Mutations in a minibinder directed at bacterial adenylyl-sulfate kinase

The target, adenylyl-sulfate kinase, has the sequence: MPSLIAFSGLPGVGKSTIARALSERIQAVYVRVDAVEAALKASVLIIHPAEDAGYRAAAAVARDNLTIGLDVVADTVNPVRETRALWAAIAAEAGARLVNVEVVCSDAGEHRRRVESRKSDIAGLSLPDWDAVQGRRFEPWMGDRLTLDTTELPIADCIARITDYIASRT

The starting binder, 64 residues long, has the sequence: RSFKERVEGIMAALRAVEPEYFRKVEAVVEKHGLTDATEAKVRKEVEAVLKQMGYLAKYFLPIL

The predicted pose of the binder on its target:
């Protein structure tokens, strides 16, 4: 049974660093919603704003890879019930195990510093400023998830906690 | 995949993101059981629960 590891977290909490490292560690298909959205916006299609197009395209890729038996790591903000339901339904449709990982940075000063010092590694992607991050609609999680606080938790410990959590759900 | 497996998948997804609707589907399953004999009734009642989810229903209804 493949796993869909769906990340959730505001910009600047460190979730992409963790998601990429996990994907390498477990040899999962890495699906980055921001990269899909950036590619769509760079296409001959005039997409402004992209709305949910990045999520829908990324979910379609994830569904196919899960269906053929590959683990998938979805690197996403995942801020609202609609996107969270999309990932959960993809896992259910593919017969995959859903693993939700919420990443937070509980030190507001450190979170702000990370947001303000970040550089994009995706051509054409504009990163949000601190006001945009703070104003971002982000609903509290109400269901099962692993929560990681990156204020002081090193990447290796994050990976270990995620792999232990995946194992506990088999 | 079997009907039982699809309902169990829906329940796992709802437990993760919509606990209120999970409990409603769980109640349907507890009432009837998941067997070949109960499939038509469980499908109808689970479908009715999923339709209460509004916009999100379109994600889950196709799984049944």
């Amino acid at each position: 049974m493949p796993s869909l590891i769906a990340f959730s977290g505001l910009p600047g909490v460190g979730k992409s660093t963790i998601a990429r490292a996990l994907s390498e560690r477990i040899q999962a298909v890495y699906v980055r919603v921001d990269a899909v959205e950036a590619a769509l916006k760079a296409s001959v299609l005039i997409i402004h704003p992209a709305e949910d197009a990045g999520y829908r395209a990324a979910a379609a890729v994830a569904r196919d890879n899960l269906t053929i038996g590959l683990d998938v790591v979805a690197d996403t903000v995942n801020p609202v019930r609609e996107t969270r339901a999309l990932w959960a339904a993809i896992a259910a449709e593919a017969g995959a195990r859903l693993v939700n990982v919420e990443v937070v940075c509980s030190d507001a000063g450190e979170h702000r510093r990370r947001v303000e010092s970040r550089k994009s590694d995706i051509a054409g992607l504009s990163l949000p400023d601190w006001d945009a991050v703070q104003g971002r609609r982000f609903e509290p999680w109400m269901g099962d998830r692993l929560t990681l606080d990156t204020t002081e938790l090193p990447i290796a410990d994050c990976i270990a906690r995620i792999t232990d959590y995946i194992a506990s759900r088999t | 995949r079997s009907f039982k497996e699809r309902v169990e998948g829906i329940m796992a997804a709802l437990r993760a993101v919509e606990p209120e609707y999970f409990r409603k589907v769980e109640a349907v399953v507890e009432k009837h059981g998941l067997t070949d004999a109960t499939e038509a009734k469980v499908r109808k009642e689970v479908e009715a629960v999923l339709k209460q989810m509004g916009y999100l229903a379109k994600y889950f209804l196709p799984i049944l």

All structures and binding effects described here are computed rather than measured.

In the first trial, R1F is predicted to preserve the interaction at about the level of the template, the best design so far. The binder's N-terminal R1 hydrogen-bonds to the backbone of target A92 and E93, whereas F1 rests against target A94 and G95. Nonpolar contact apparently makes up for the lost polar bonds, and the template is unchanged.

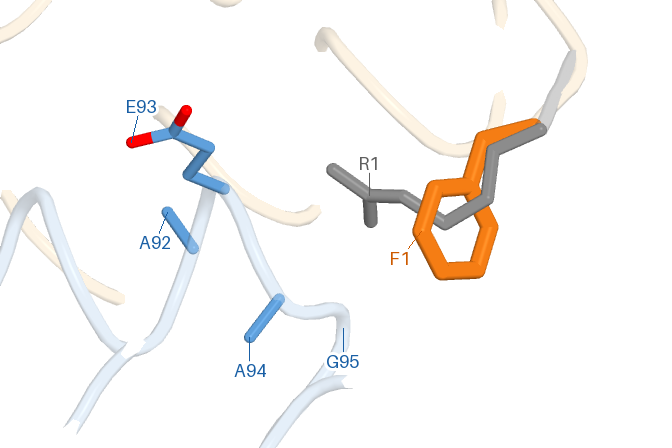
R1F beside target A92, E93, A94 and G95, with the old side chain in gray, the new one in orange and target residues in blue. Each close-up shows one of several predicted models, with close polar atoms joined by dashes; the text goes by what most predictions agree on, which may be fewer bonds.

Relative to the template, R1K/R15Q/E18A is predicted to bind worse and is dropped. K1 keeps only the bond to the target's E93 backbone, while Q15, in helix 1, gains contact with target D144. In the loop after that helix, A18 cannot form the salt bridge that E18 makes with target R81, and binder V17 leaves target A88. The missing charge pair is a plausible cause, though it is not tested alone.

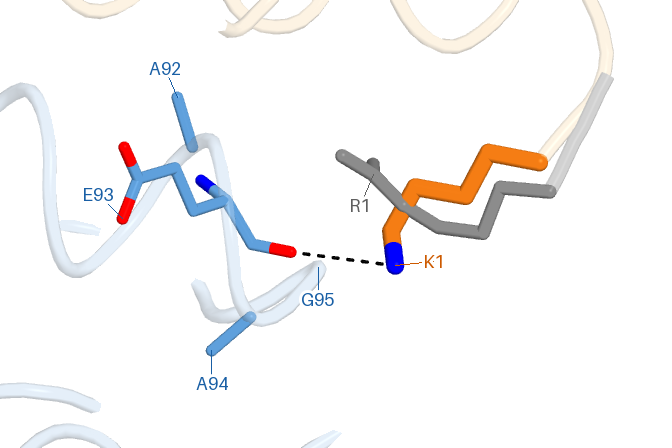
R1K with target A92, E93, A94 and G95.

The predicted effect of A16Q/Y59F/I63V is improved engagement, and this variant becomes the template. A16, in helix 1, hardly reaches the target, but the longer Q16 lies against target L98 and D144 and hydrogen-bonds to the backbone of L98 and N100 and to the N100 side chain. Its amide can both donate and accept hydrogen bonds, which suits a strand edge. In helix 4, F59 retains the tyrosine's contacts with target A85 and L86, and V63 touches target A92 and E93 where isoleucine touched A89 and E93. Binder R15, V17 and F60 also gain contacts, with target D144, W141 and A88 respectively.

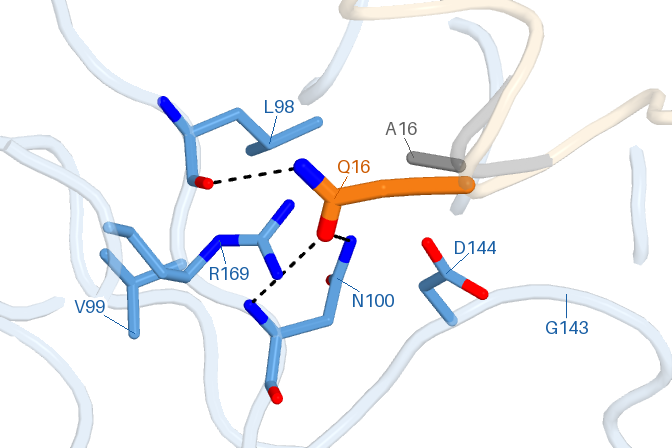
A16Q with target L98, V99, N100, G143, D144 and R169.

Against the target, the V63I form is expected to perform worse than the template, so valine stays. Isoleucine adds target A89 to the contacts with A92 and E93, but binder V17 loses target W141 and F60 loses A88. The extra methylene may alter how the whole binder sits. This reversal suggests that I63V contributes to the preceding gain.

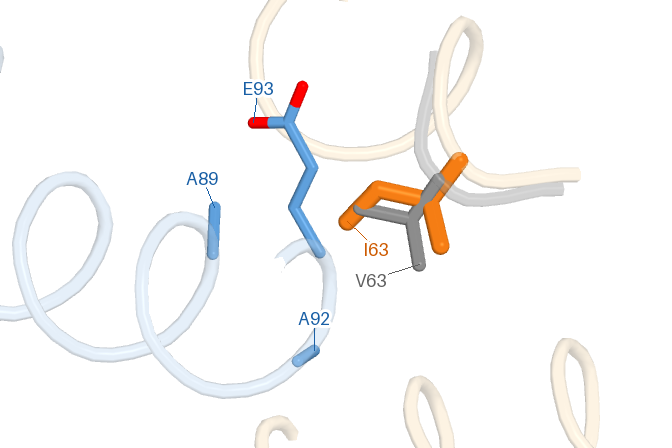
V63I with target A89, A92 and E93.

For F59L, the computed verdict is roughly neutral for binding, and the mutation is not adopted. Leucine covers target A85 and L86 as phenylalanine does, although binder L56 loses touch with target R81. This small nonpolar patch does not seem to require an aromatic ring.

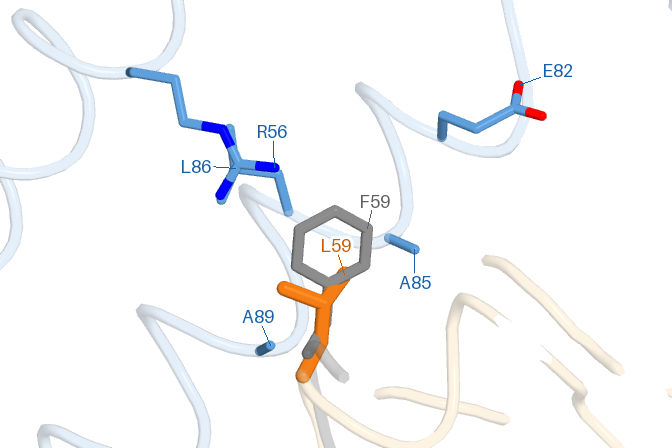
F59L with target R56, E82, A85, L86 and A89.

In the Y21H/L56V/F59N variant, the modelled interaction is about preserved, leaving the template in place. Position 21, in helix 2, only grazes target R81 with either side chain, and V56 keeps the leucine's contacts with target R81, E82 and A85. The small, polar N59 largely withdraws from target A85 and L86, while the backbone of binder M53 gains a hydrogen bond to R81. Either that bond compensates or position 59 contributes little.

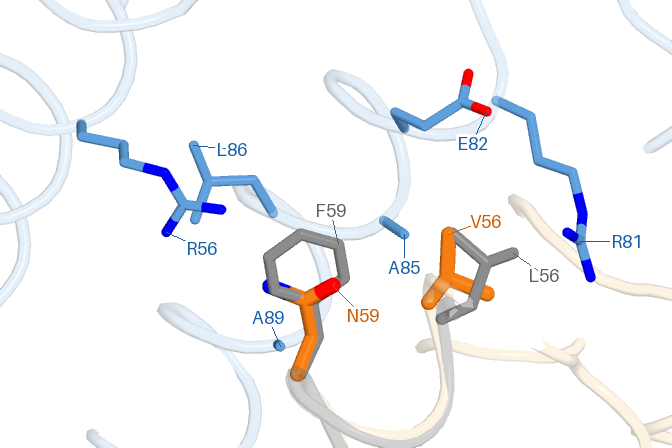
L56V and F59N with target R56, R81, E82, A85, L86 and A89.

Relative to the template, A13V/E18D/Y55D is predicted to bind far worse and is discarded. In the template, binder A13 sits against target A88, E18 pairs with R81, and Y55, in helix 4, lies on E82 and hydrogen-bonds to R56. The variant cannot be placed reliably, so its contacts are unknown. Crowding at position 13, shorter reach at 18 and repulsion between D55 and target E82 are all possible.

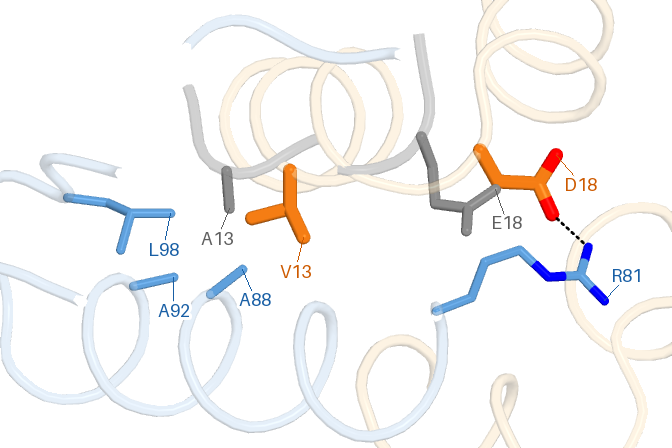
A13V and E18D with target R81, A88, A92 and L98.

The predicted effect of E18M/Y55I/F60Q is sharply reduced engagement, and the template stands. Again no dependable binding mode emerges. The mutations remove the charge facing target R81, the hydroxyl available to R56, and the ring of binder F60, which covers target A85, A88 and A89. Glutamine would seem a poor match for those alanine methyl groups, but the losses cannot be separated.

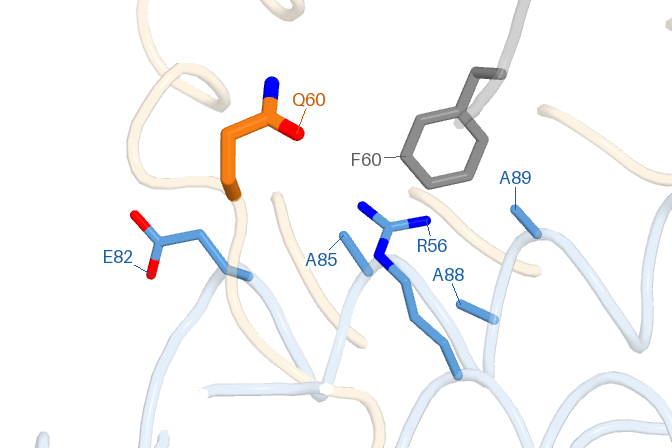
F60Q, with the variant laid onto the template's pose, beside target R56, E82, A85, A88 and A89.

Against the target, R15Q/E18D/F59L is expected to perform far worse than the template and is set aside. D18 still pairs with target R81, L59 still covers A85 and L86, and binder V17 gains A85. However, Q15 gives up the arginine's contact with target D144, and binder Q16 loses its contact with L98 and its bonds to the L98 and N100 backbone. Since F59L alone is tolerated, the other mutations may be pulling helix 1 away from the strand.

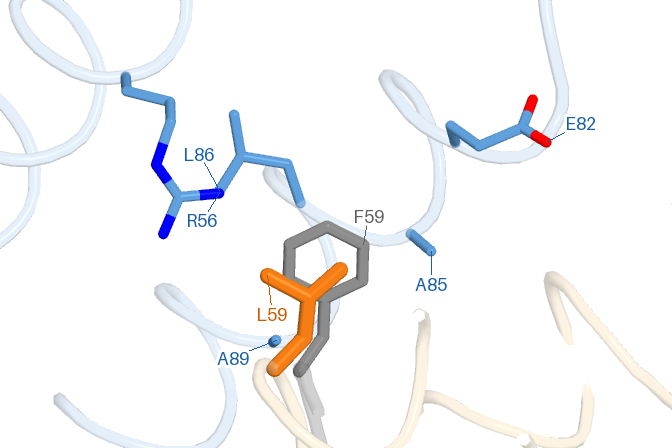
F59L with target R56, E82, A85, L86 and A89.

For R1M/E5Q/V17T, the computed verdict is stabilizing for binding, and all three mutations enter the template. M1 keeps the contact that R1 now makes with target G95 but lacks its bonds to the A92 and E93 backbone. Position 5 has no lasting contact before or after. T17 retains target R84 while giving up A88 and W141, and binder Y55 and L56 lose their links to target R56 and A85 respectively. These changes do not explain the gain.

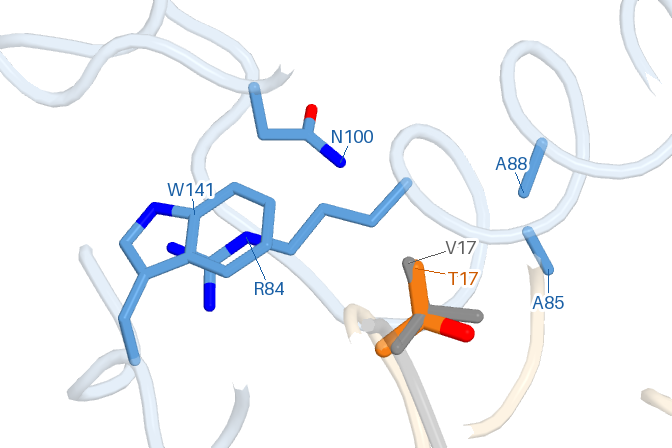
V17T with target R84, A85, A88, N100 and W141.

In the G9L/R15K/V63I variant, the modelled interaction is greatly weakened, so the template is kept. L9, in helix 1, reaches target A92, which glycine only skims, and I63 again adds A89. In this template, R15 lies against target D144 and forms both a salt bridge and a backbone hydrogen bond with it; K15 scarcely reaches it, despite having the same charge. Binder Q16 also loses its bonds to target N100, and M1 leaves G95. V63I alone is already predicted to be unfavorable, and losing the hold on D144 may compound it.

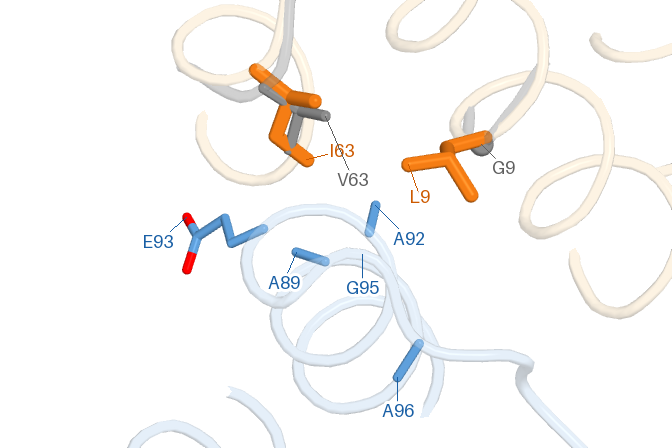
G9L and V63I with target A89, A92, E93, G95 and A96.

Relative to the template, A12E is predicted to bind better and is carried forward. A12, in helix 1, makes no sustained contact, whereas glutamate has the length and charge to form a salt bridge with target R169. This new pair likely outweighs both the approach of binder R15 to the similarly charged R169 and the loss of contact between binder F60 and target A88.

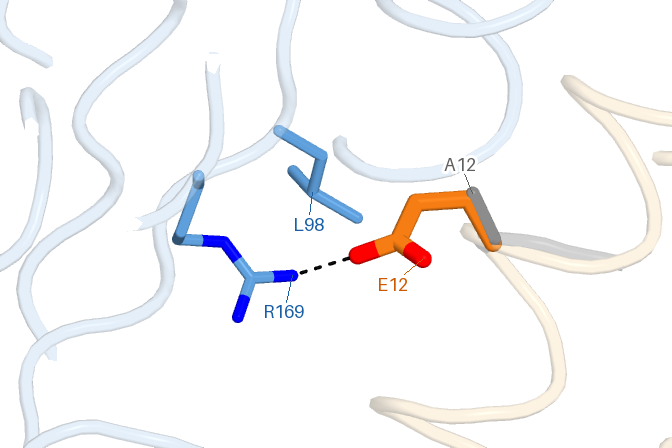
A12E with target L98 and R169.

The predicted effect of A13V/P19A/Y55E is much reduced engagement, and none of the mutations is kept. V13 extends from target A88 to A92 and L98, but A19 loses the proline's contact with target M142 and G143, and E55 leaves the similarly charged E82. Binder R15 loses its close fit and backbone bond with target D144. Q16 trades its bond to the N100 backbone for bonds to D144 and R169, and L56 regains target A85. The added contacts apparently cannot replace the original arrangement.

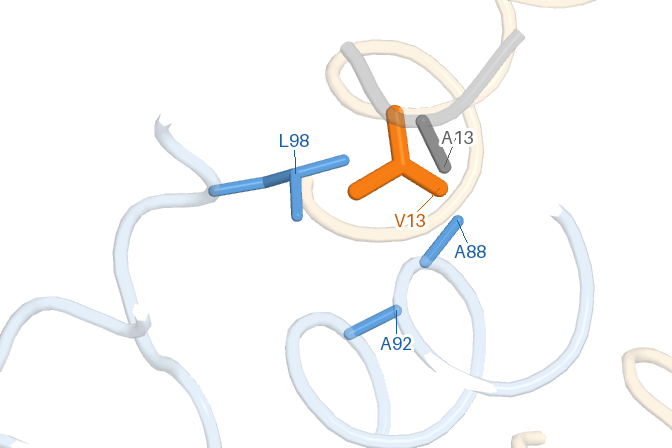
A13V with target A88, A92 and L98.

Against the target, E12F/Y55F/K58Q is expected to perform far worse than the template and is rejected. F12 lies against target R97, L98 and R169 but cannot form the salt bridge. F55 still touches target E82, binder F60 regains A88, and Q58 removes a positive charge close to target R56. As the latter changes look harmless or helpful, the lost glutamate is the leading suspect, though it is not isolated.

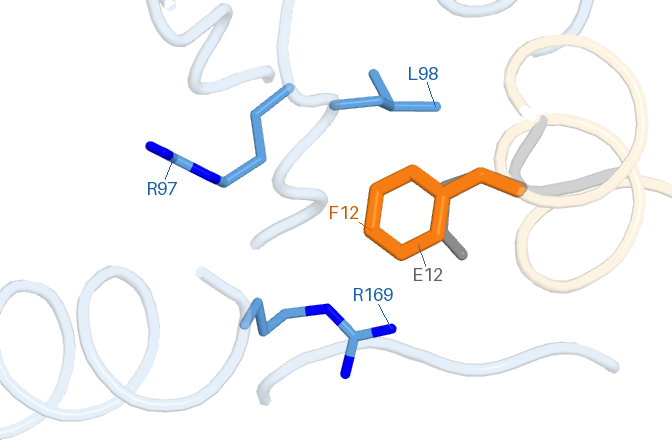
E12F with target R97, L98 and R169.

For Q16G, the computed verdict is destabilizing for binding, and glutamine stays. Glycine loses the hydrogen bonds to target L98 and N100 and the close contact with L98 and D144, and it is also a poor helix former. This single mutation supports a direct role for Q16 at the strand.

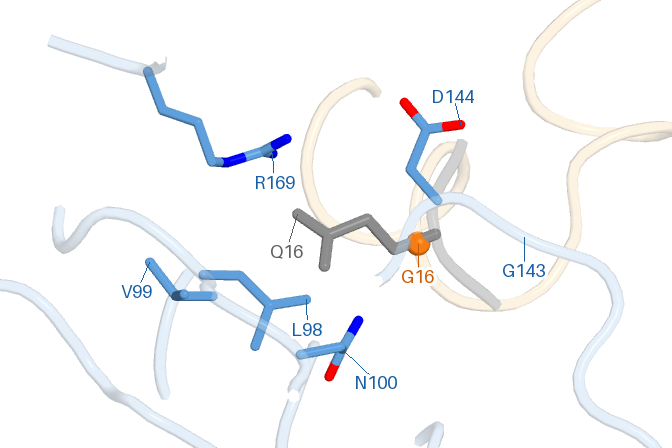
Q16G with target L98, V99, N100, G143, D144 and R169.

In the E12M/A13S/F59H variant, the modelled interaction is severely weakened, and the template is retained. The mutations remove the charge paired with target R169 and put polar groups where A13 meets target A88 and F59 meets A85 and L86. The variant's position on the target is too uncertain to show which change matters, although the earlier tolerance of N59 argues against blaming polarity at 59 alone.

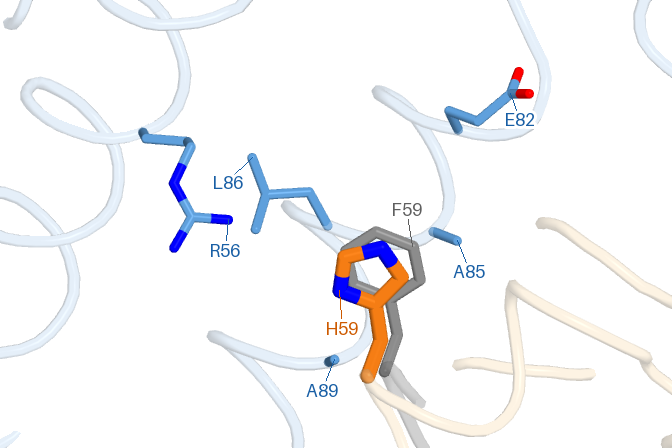
F59H with target R56, E82, A85, L86 and A89.

Relative to the template, Q16P/Y21E/F59Y is predicted to bind far worse and is not retained. P16 loses the glutamine's bonds and only brushes target G143, while E21 loses even the faint contact with R81. Y59 keeps target L86, leaves A85 and hydrogen-bonds to D52. The binder shifts: T17 gains target A85, E12 parts from R169, and R15 loses its close fit and backbone bond with D144. Proline, which lacks a backbone NH, may distort this end of helix 1.

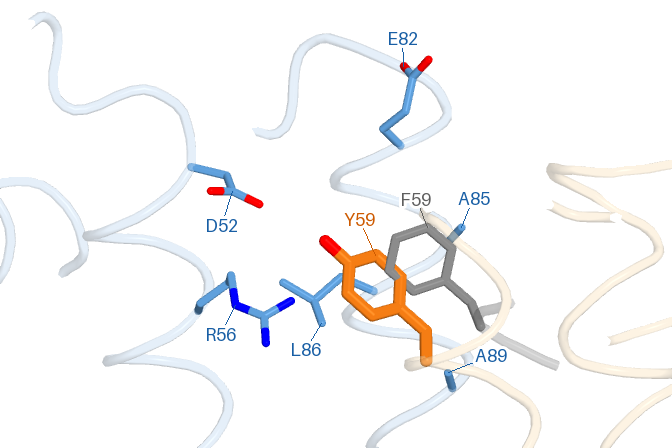
F59Y with target D52, R56, E82, A85, L86 and A89.

The predicted engagement of G9K is comparable to that of the template, which remains unchanged. Where glycine only skims target A92, lysine lies along A92 and G95 and hydrogen-bonds to the A96 backbone. Binder E12 meanwhile exchanges its salt bridge with target R169 for a bond to the L98 backbone. The gains and the loss appear to cancel.

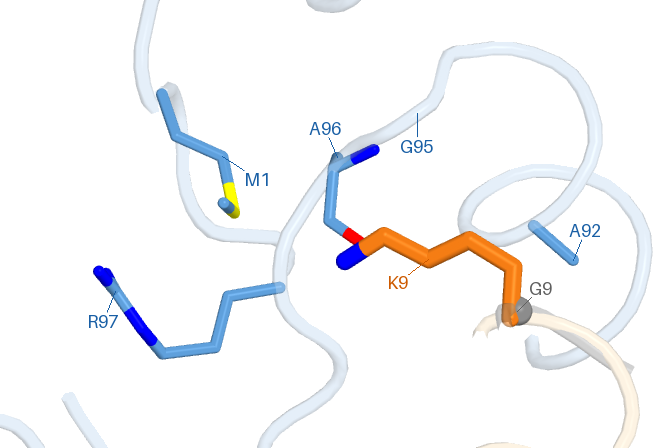
G9K with target M1, A92, G95, A96 and R97.

The best design overall carries R1M/E5Q/A12E/A16Q/V17T/Y59F/I63V. It is predicted to bind far better than the starting binder, with a confidently modelled interface, and its sequence is: MSFKQRVEGIMEALRQTEPEYFRKVEAVVEKHGLTDATEAKVRKEVEAVLKQMGYLAKFFLPVL

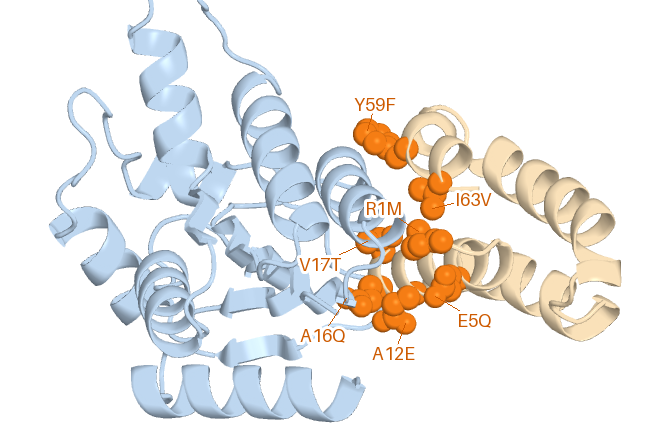
The final complex, with the target in pale blue, the binder in pale orange and side chains that differ from the start as orange spheres.

The predictions favor a binder that combines specific polar contacts with a close nonpolar fit. Single mutations give the firmest guidance: glutamine at binder position 16 to bond with target L98 and N100, glutamate at 12 to pair with R169, and valine rather than isoleucine at 63, against A92 and E93. Combined mutations suggest, less certainly, keeping R15 at target D144, E18 at R81, P19 at M142 and G143, a small A13 at A88, Y55 at E82, and F60 over A85 and A89. Positions 1, 9, 21, 56 and 59 tolerate at least some substitution.

The predictions disfavor glycine at 16 and, on evidence from combinations, proline there, an acid at 55 facing target E82, and loss of the acid at 12 or 18. They also caution against adding bulk merely to gain contacts, since larger residues at 13 and 63 touch more of this target in variants that are expected to bind less well.